Engineer: How does a binder grip a surface where an exposed strand edge mixes acidic and aromatic side chains? The target is a discoidin domain-containing protein from Leptolyngbyaceae, possibly just one domain of it.

Its sequence is: MTAGSYSTLTDGNATTGHGTNNGTTEWIEADFGQPKLVSSVTVGGGSIPSWGGVATYLNNRTIRYSNDRVNWTIAVNITGVTDSGATQFKKFTLDSPVSARYWRIFSSGYLATTEFKLE

The starting minibinder is: MSLEEALRPEVGTSASLRLPKRDGTYVDIEIYRESDGRVQVKFSGPSASVLRINLRAEYAEDSVRRVYERMQ

Computed backbone of the complex, before any changes:
């Protein structure tokens, strides 16, 4: 089992957590067990129906990668996501593919997404 | 231990359980409760892939159930 072990992160449905905006970091992390070569990252914006329509929080959050969970490099600054209404997926193609084991959506405050797909 | 019990560990501790998937495999869920009202949730299975989420404890139950449902 490889990239598809937790493929629910990649199938386009609402998936993920929620947080606070008061200086507490939040993140969602995919650990592939070994480096994964990633060319694009897709996040899901909109309202989260299972939470009564709570909006996602994705703009100005970052996609980061690491091989040690200590030193992180920013791959994407997330912009242009519509955080309300029907779920909309936004794909960020990296300038060049990156190989890394750990991938995060990172926030210094709120974070909410309906998708976190790495291809 | 039940899912309800595993979702509410004492601060500074963790709880874990294994839940079945429809394909006959499993997912292990470990929940660690932090002192600041947050939890770190780890989802793992037979493969090396792991999902970790750090979020407010009050949303953990809903988030865990939704992630588990999507693993089916």
């Amino acid at each position: 089992m490889t990239a598809g072990s937790y493929s629910t992160l990649t199938d386009g449905n609402a998936t993920t957590g929620h947080g606070t905006n008061n200086g507490t970091t939040e993140w969602i992390e995919a650990d592939f067990g070994q480096p994964k070569l990633v060319s694009s990252v897709t996040v899901g914006g909109g309202s989260i129906p299972s939470w009564g329509g709570v909006a996602t929080y994705l703009n100005n959050r970052t996609i980061r990668y690491s091989n040690d969970r200590v030193n992180w490099t920013i791959a994407v600054n997330i912009t242009g996501v519509t955080d309300s209404g029907a779920t909309q997926f936004k794909k960020f193609t990296l300038d060049s593919p990156v190989s890394a084991r750990y991938w995060r959506i990172f926030s210094s405050g709120y974070l909410a997404t309906t998708e976190f797909k790495l291809e | 231990m039940s899912l309800e019990e595993a979702l509410r560990p004492e601060v500074g501790t963790s709880a874990s359980l294994r839940l079945p998937k429809r394909d006959g495999t499993y997912v292990d869920i470990e929940i660690y409760r932090e002192s600041d009202g947050r939890v770190q949730v780890k989802f793992s299975g037979p493969s090396a892939s792991v999902l970790r989420i750090n979020l407010r404890a009050e949303y953990a139950e809903d988030s865990v159930r939704r992630v588990y449902e999507r693993m089916q």

Analyst: The structures and changes in binding here are all predicted, not measured. The binder's fourth strand pairs with that edge, its Val50, Arg52 and Asn54 making backbone hydrogen bonds to target Asp31, Glu29 and Trp27. Its second helix meets nearby loops. I mark the target's residues as such; all others are the binder's.

Engineer: What does Arg52→Glu/Arg70→Glu do to binding strength?

Analyst: Predicted strength falls sharply, so the starting design remains the current lead. Arg52 has salt bridges to target Glu29 and Asp31, and helix residue Arg70 to target Asp11 and Glu115. The variant has no reliable pose, plausibly because both glutamates would face acids.

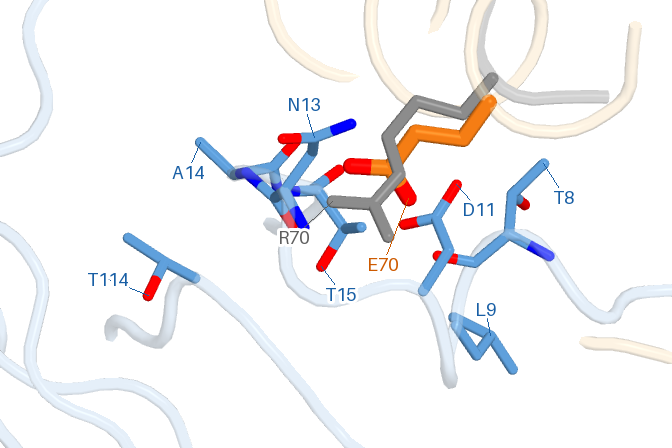
Arg70→Glu is overlaid on the earlier pose, with the old side chain gray, the new one orange, and target residues including Asp11 and Asn13 blue. These views use one predicted model apiece and draw its polar contacts as dashes; the text goes by what most predictions agree on, which may be fewer bonds.

Engineer: What affinity change is expected for Ser63→Thr/Arg66→Glu?

Analyst: An increase, making this the current lead. On the helix, position 63 trades a faint contact with target Thr16 for one with target Trp51, while Glu66 retains a hydrogen bond to target Ser50. Arg70 loses its bridge to target Asp11 but bonds to the backbone of target Thr114. These exchanges don't clearly explain the gain.

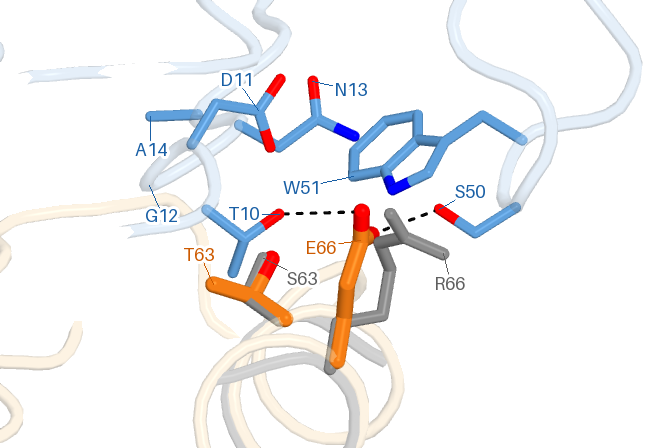
Ser63→Thr/Arg66→Glu is shown with target Asp11, Ser50 and Trp51.

Engineer: In which direction does Lys21→Arg/Ile53→Asn/Glu66→Arg push binding?

Analyst: Steeply downward in the prediction, with no dependable placement. Lys21, on the first strand, has no stable contact, but Ile53 rests against target Ile28 and Glu66 bonds to target Ser50. Making a hydrophobic strand contact polar may contribute.

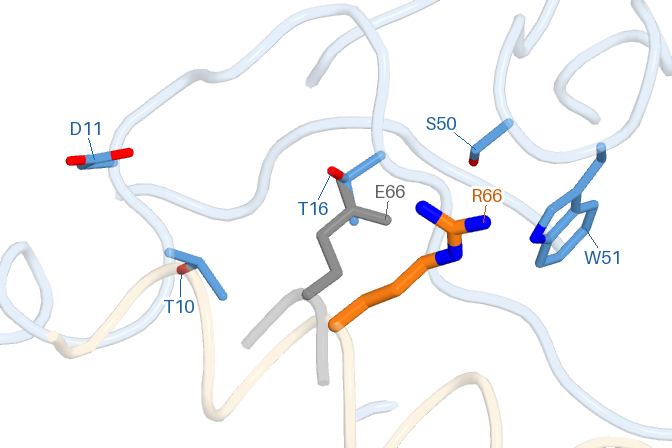
Glu66→Arg is shown with target Ser50 and Trp51.

Engineer: Is binding better after Ile53→Val/Leu55→Gln/Arg70→Leu, or not?

Analyst: No, it's predicted to be worse. The binder shifts, and Val53 grazes target Trp27 where isoleucine sat against target Ile28. Strand position 55, previously unengaged, brushes target Glu26. Leu70 skims target Tyr6 and Thr8, and its side chain cannot replace arginine's hydrogen bond.

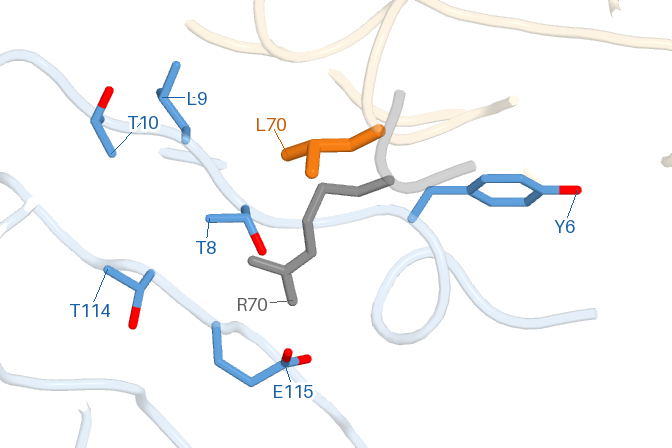
Arg70→Leu appears with target Tyr6, Thr8 and Thr114.

Engineer: Val50→Trp/Arg52→Val: keep or toss?

Analyst: Toss; modelled binding is far worse, and no convincing pose emerges. Both positions pair with the target strand. Valine cannot reproduce Arg52's salt bridges, and tryptophan may be too bulky beside target Asp31.

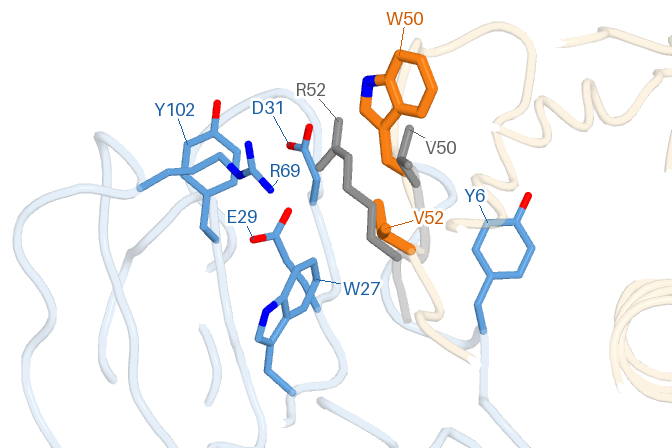
Val50→Trp/Arg52→Val appears with target Trp27, Glu29 and Asp31.

Engineer: How does Ser49→Pro/Val50→Ile/Thr63→Ser affect binding strength?

Analyst: Computed strength decreases. Loop position 49 firms up its light contact with target Phe32, Ile50 keeps the backbone bond to target Asp31, and position 63 drifts from target Trp51 toward target Asp11. The shifted binder loses Ile53's packing against target Ile28, which may outweigh the new contacts.

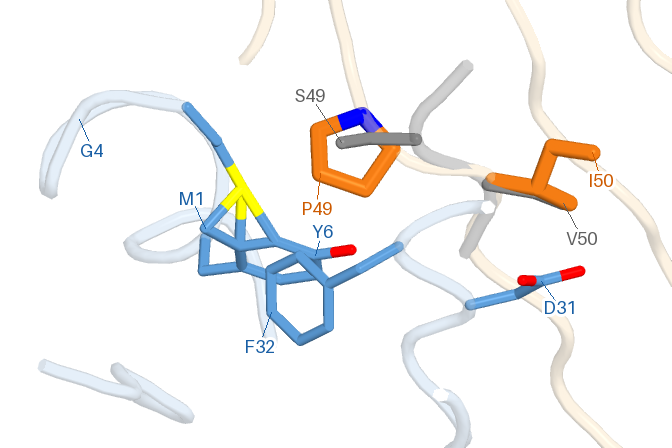
Ser49→Pro and Val50→Ile are drawn with target Asp31 and Phe32.

Engineer: What is the expected affinity change for Leu51→Trp/Tyr59→Val/Thr63→Asn?

Analyst: A large decrease. Strand position 51 leaves target Tyr6 for target Ala30 and Phe116, while loop position 59 and helix position 63 both lose target Trp51. Ile53's packing and Asn54's backbone pairing also go, suggesting that the bulky tryptophan may pry the strands apart.

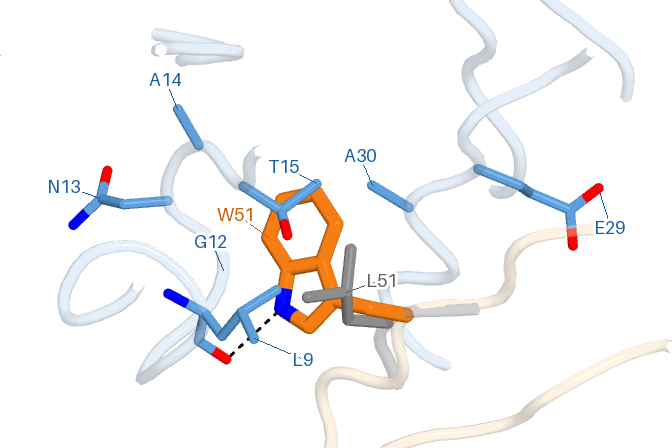
Leu51→Trp is drawn with target Leu9, Glu29 and Ala30.

Engineer: Which way does Val50→Gly/Leu55→His move binding?

Analyst: Far downward, by prediction, leaving the pose uncertain. Glycine removes the side chain lying against target Asp31 and may loosen the strand. Leu55 has no lasting target contact, so contacts don't reveal histidine's part.

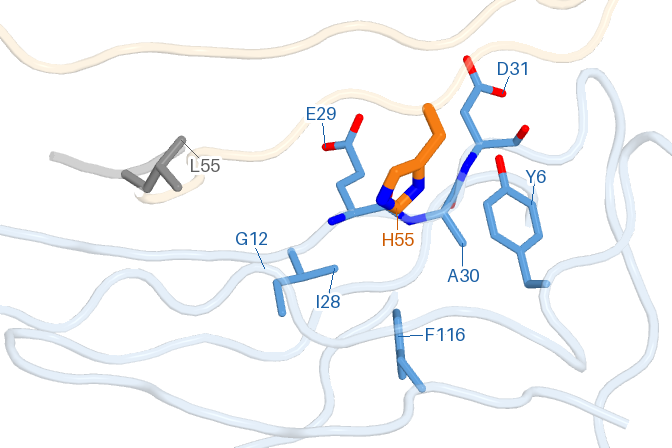
Leu55→His is overlaid on the earlier pose with target Ile28, Glu29 and Ala30.

Engineer: Does Val50→Ile/Tyr59→Ser improve binding?

Analyst: No, modelled binding is worse. Ile50 preserves valine's contacts with target Asp31, but the binder moves, and Ser59 only brushes target Gly17 and His18. Losing tyrosine's aromatic packing against target Trp51 is one possible cause.

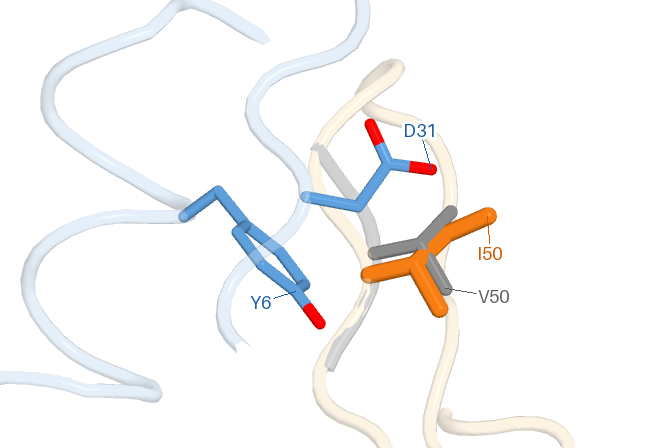
Val50→Ile is shown with target Tyr6 and Asp31.

Engineer: Keep or toss Ser49→Glu/Leu55→Gly/Arg70→Lys?

Analyst: Keep; predicted binding improves greatly, and this becomes the current lead. Glu49 rests against target Phe32, which serine only grazed. Lys70 exchanges arginine's bond to target Thr114 for packing along target Ser5, Tyr6 and Ser7. Gly55 makes little contact, but as the binder resettles, neighbouring Asn54 gains hydrogen bonds to the backbone of target Thr25 and Trp27, plus packing against target Glu26. Removing leucine's bulk may let the strand seat more closely, though no mutation is isolated.

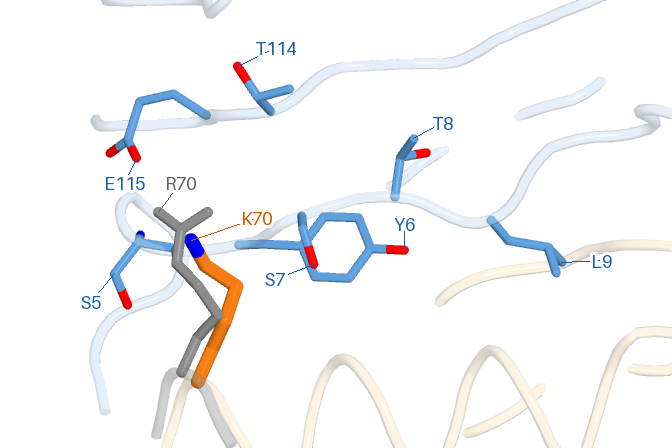
Arg70→Lys is shown with target Ser5, Tyr6 and Ser7.

Engineer: What is the impact of Glu66→Ile/Lys70→Arg?

Analyst: Predicted binding weakens greatly, with no trustworthy pose. In the current lead, Glu66 lies against target Ser7 and hydrogen-bonds to target Trp51, a bond isoleucine's side chain cannot make. Arginine occupied position 70 in earlier leads, though it may fit lysine's new seat less well.

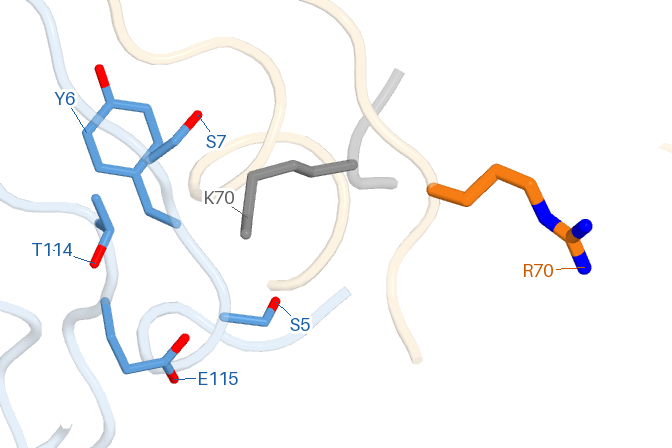
Lys70→Arg is overlaid on the earlier pose with target Ser5, Tyr6 and Ser7.

Engineer: How is affinity expected to change with Glu34→Thr/Val50→Ile/Val67→Thr?

Analyst: It's expected to drop. Position 34, on the second strand, stays unengaged. Ile50 keeps its backbone bond to target Asp31 but loses the packing, and helix position 67 slides from the fringe of target Tyr6 and Ser7 toward target Gly4. Arg56 gains a salt bridge to target Glu26, apparently too little to offset contacts lost by Gln40 and Asn54 around target Trp27.

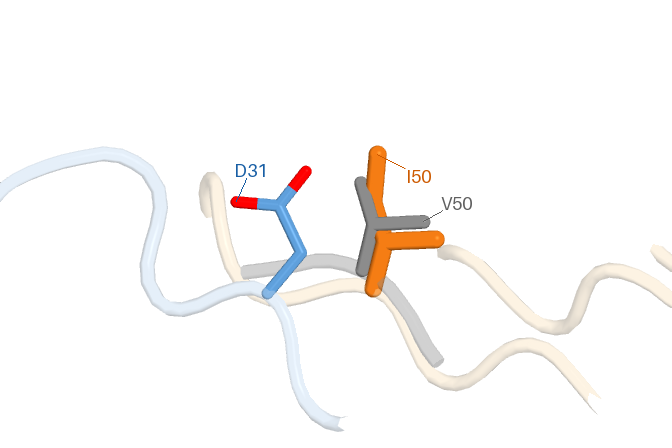
Val50→Ile appears beside target Asp31.

Engineer: Where does Arg52→Asn/Asn54→Trp/Met71→Phe push binding?

Analyst: Sharply downward in the prediction, without a settled pose. The mutations remove Arg52's charge and Asn54's hydrogen-bonding amide, and alter the helix residue touching target Met1. Either strand change could plausibly undo the pairing.

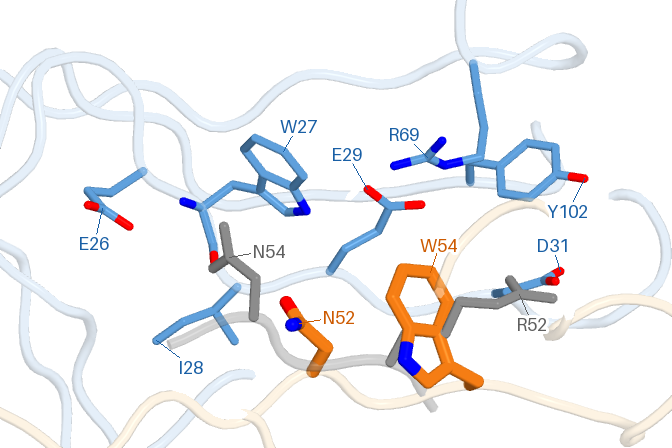
Arg52→Asn and Asn54→Trp appear with target Glu26, Trp27, Glu29 and Asp31.

Engineer: Is binding better with Arg52→Asn/Gly55→Pro?

Analyst: No, it's computed to be far worse, and the binder cannot be placed reliably. Asparagine lacks arginine's reach and charge toward target Glu29 and Asp31. Gly55 only skims target Leu9 and Glu26, but proline, rigid and lacking a backbone NH, may distort the strand.

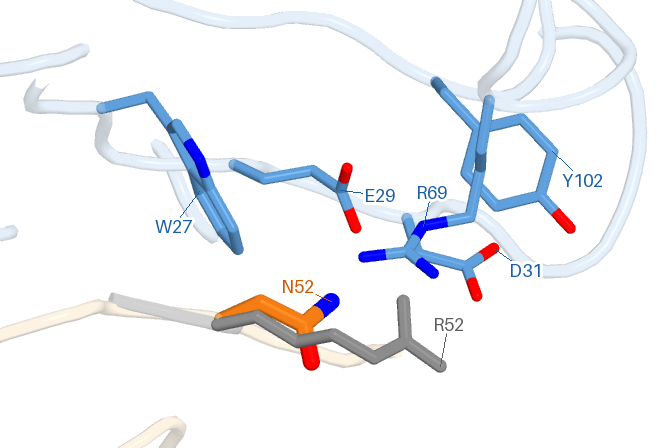
Arg52→Asn is overlaid on the earlier pose with target Trp27, Glu29 and Asp31.

Engineer: Ala48→Gln/Arg52→Gln/Glu58→His: keep or toss?

Analyst: Toss; predicted binding worsens greatly, with the pose unresolved. In the loops, Ala48 merely brushes target Asp31 through Gly33, and Glu58 has no steady partner. That leaves losing Arg52's salt bridges as the likeliest explanation.

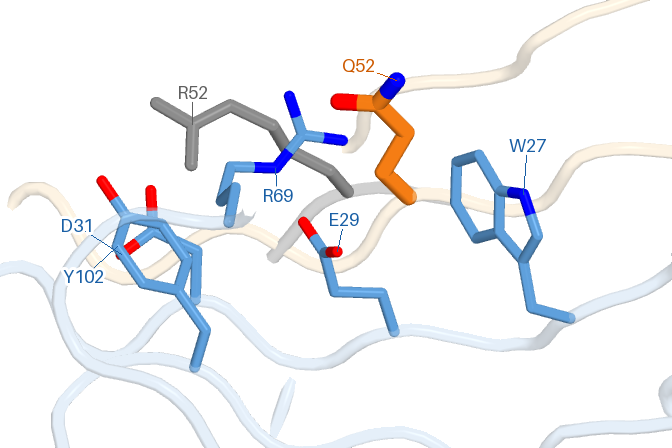
Arg52→Gln is drawn with target Trp27, Glu29 and Asp31.

Engineer: What does Gln40→Arg/Thr63→Val do to binding strength?

Analyst: Modelled strength falls steeply. Third-strand position 40 loses its packing against target Trp27, and position 63 leaves target Leu9 for target Thr15 and Trp51. Arg56 also loses target Asp11, and Tyr59 target Leu9, so the cost may come from repositioning the whole binder.

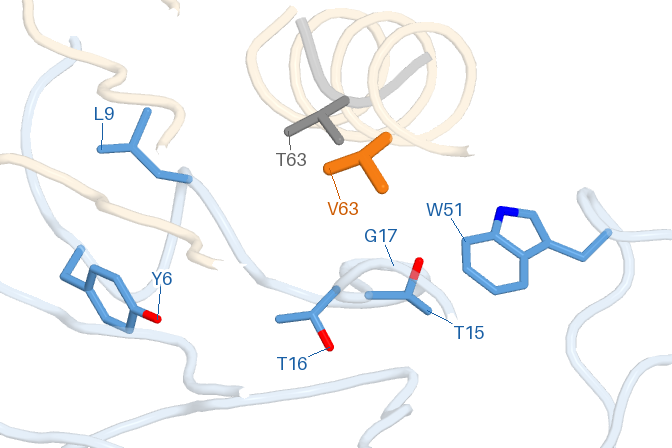
Thr63→Val is drawn with target Leu9, Thr15 and Trp51.

Engineer: Which design comes out best overall?

Analyst: The one from the tenth trial, carrying Ser49→Glu/Leu55→Gly/Ser63→Thr/Arg66→Glu/Arg70→Lys. It is predicted to bind far better than the start, with a confidently modelled interface.

Its sequence is: MSLEEALRPEVGTSASLRLPKRDGTYVDIEIYRESDGRVQVKFSGPSAEVLRINGRAEYAEDTVREVYEKMQ

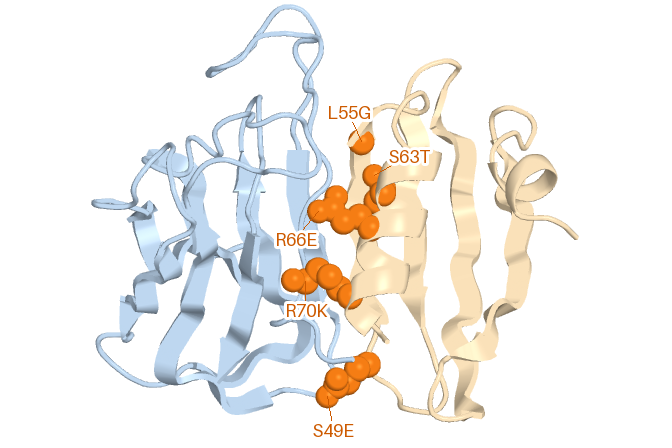
The final complex shows the target in pale blue and the binder in pale orange, with side chains that differ from the start as orange spheres.

Engineer: So what does this target want from a binder?

Analyst: The predictions favor a strand paired to target Asp31, Glu29 and Trp27 through a compact valine at 50, a long, positive arginine at 52 and a hydrogen-bonding asparagine at 54. Between them, hydrophobic Leu51 and Ile53 cover target Tyr6, Leu9 and Ile28. Alongside, Arg38 bridges to target Glu26, Gln40 lies against target Trp27, and aromatic Tyr59 meets target Leu9 and Trp51.

They also favor Glu49, tiny Gly55 and Lys70 as a set, with Thr63 against target Leu9 and a hydrogen-bond acceptor at 66 facing target Trp51.

They disfavor variants that remove Arg52's charge, put tryptophan or proline in the pairing strand, or give up Tyr59's ring. Even isoleucine at 50 appears only in variants predicted to bind worse. Since every trial combines mutations, these preferences are firmer for the combinations than for any single residue.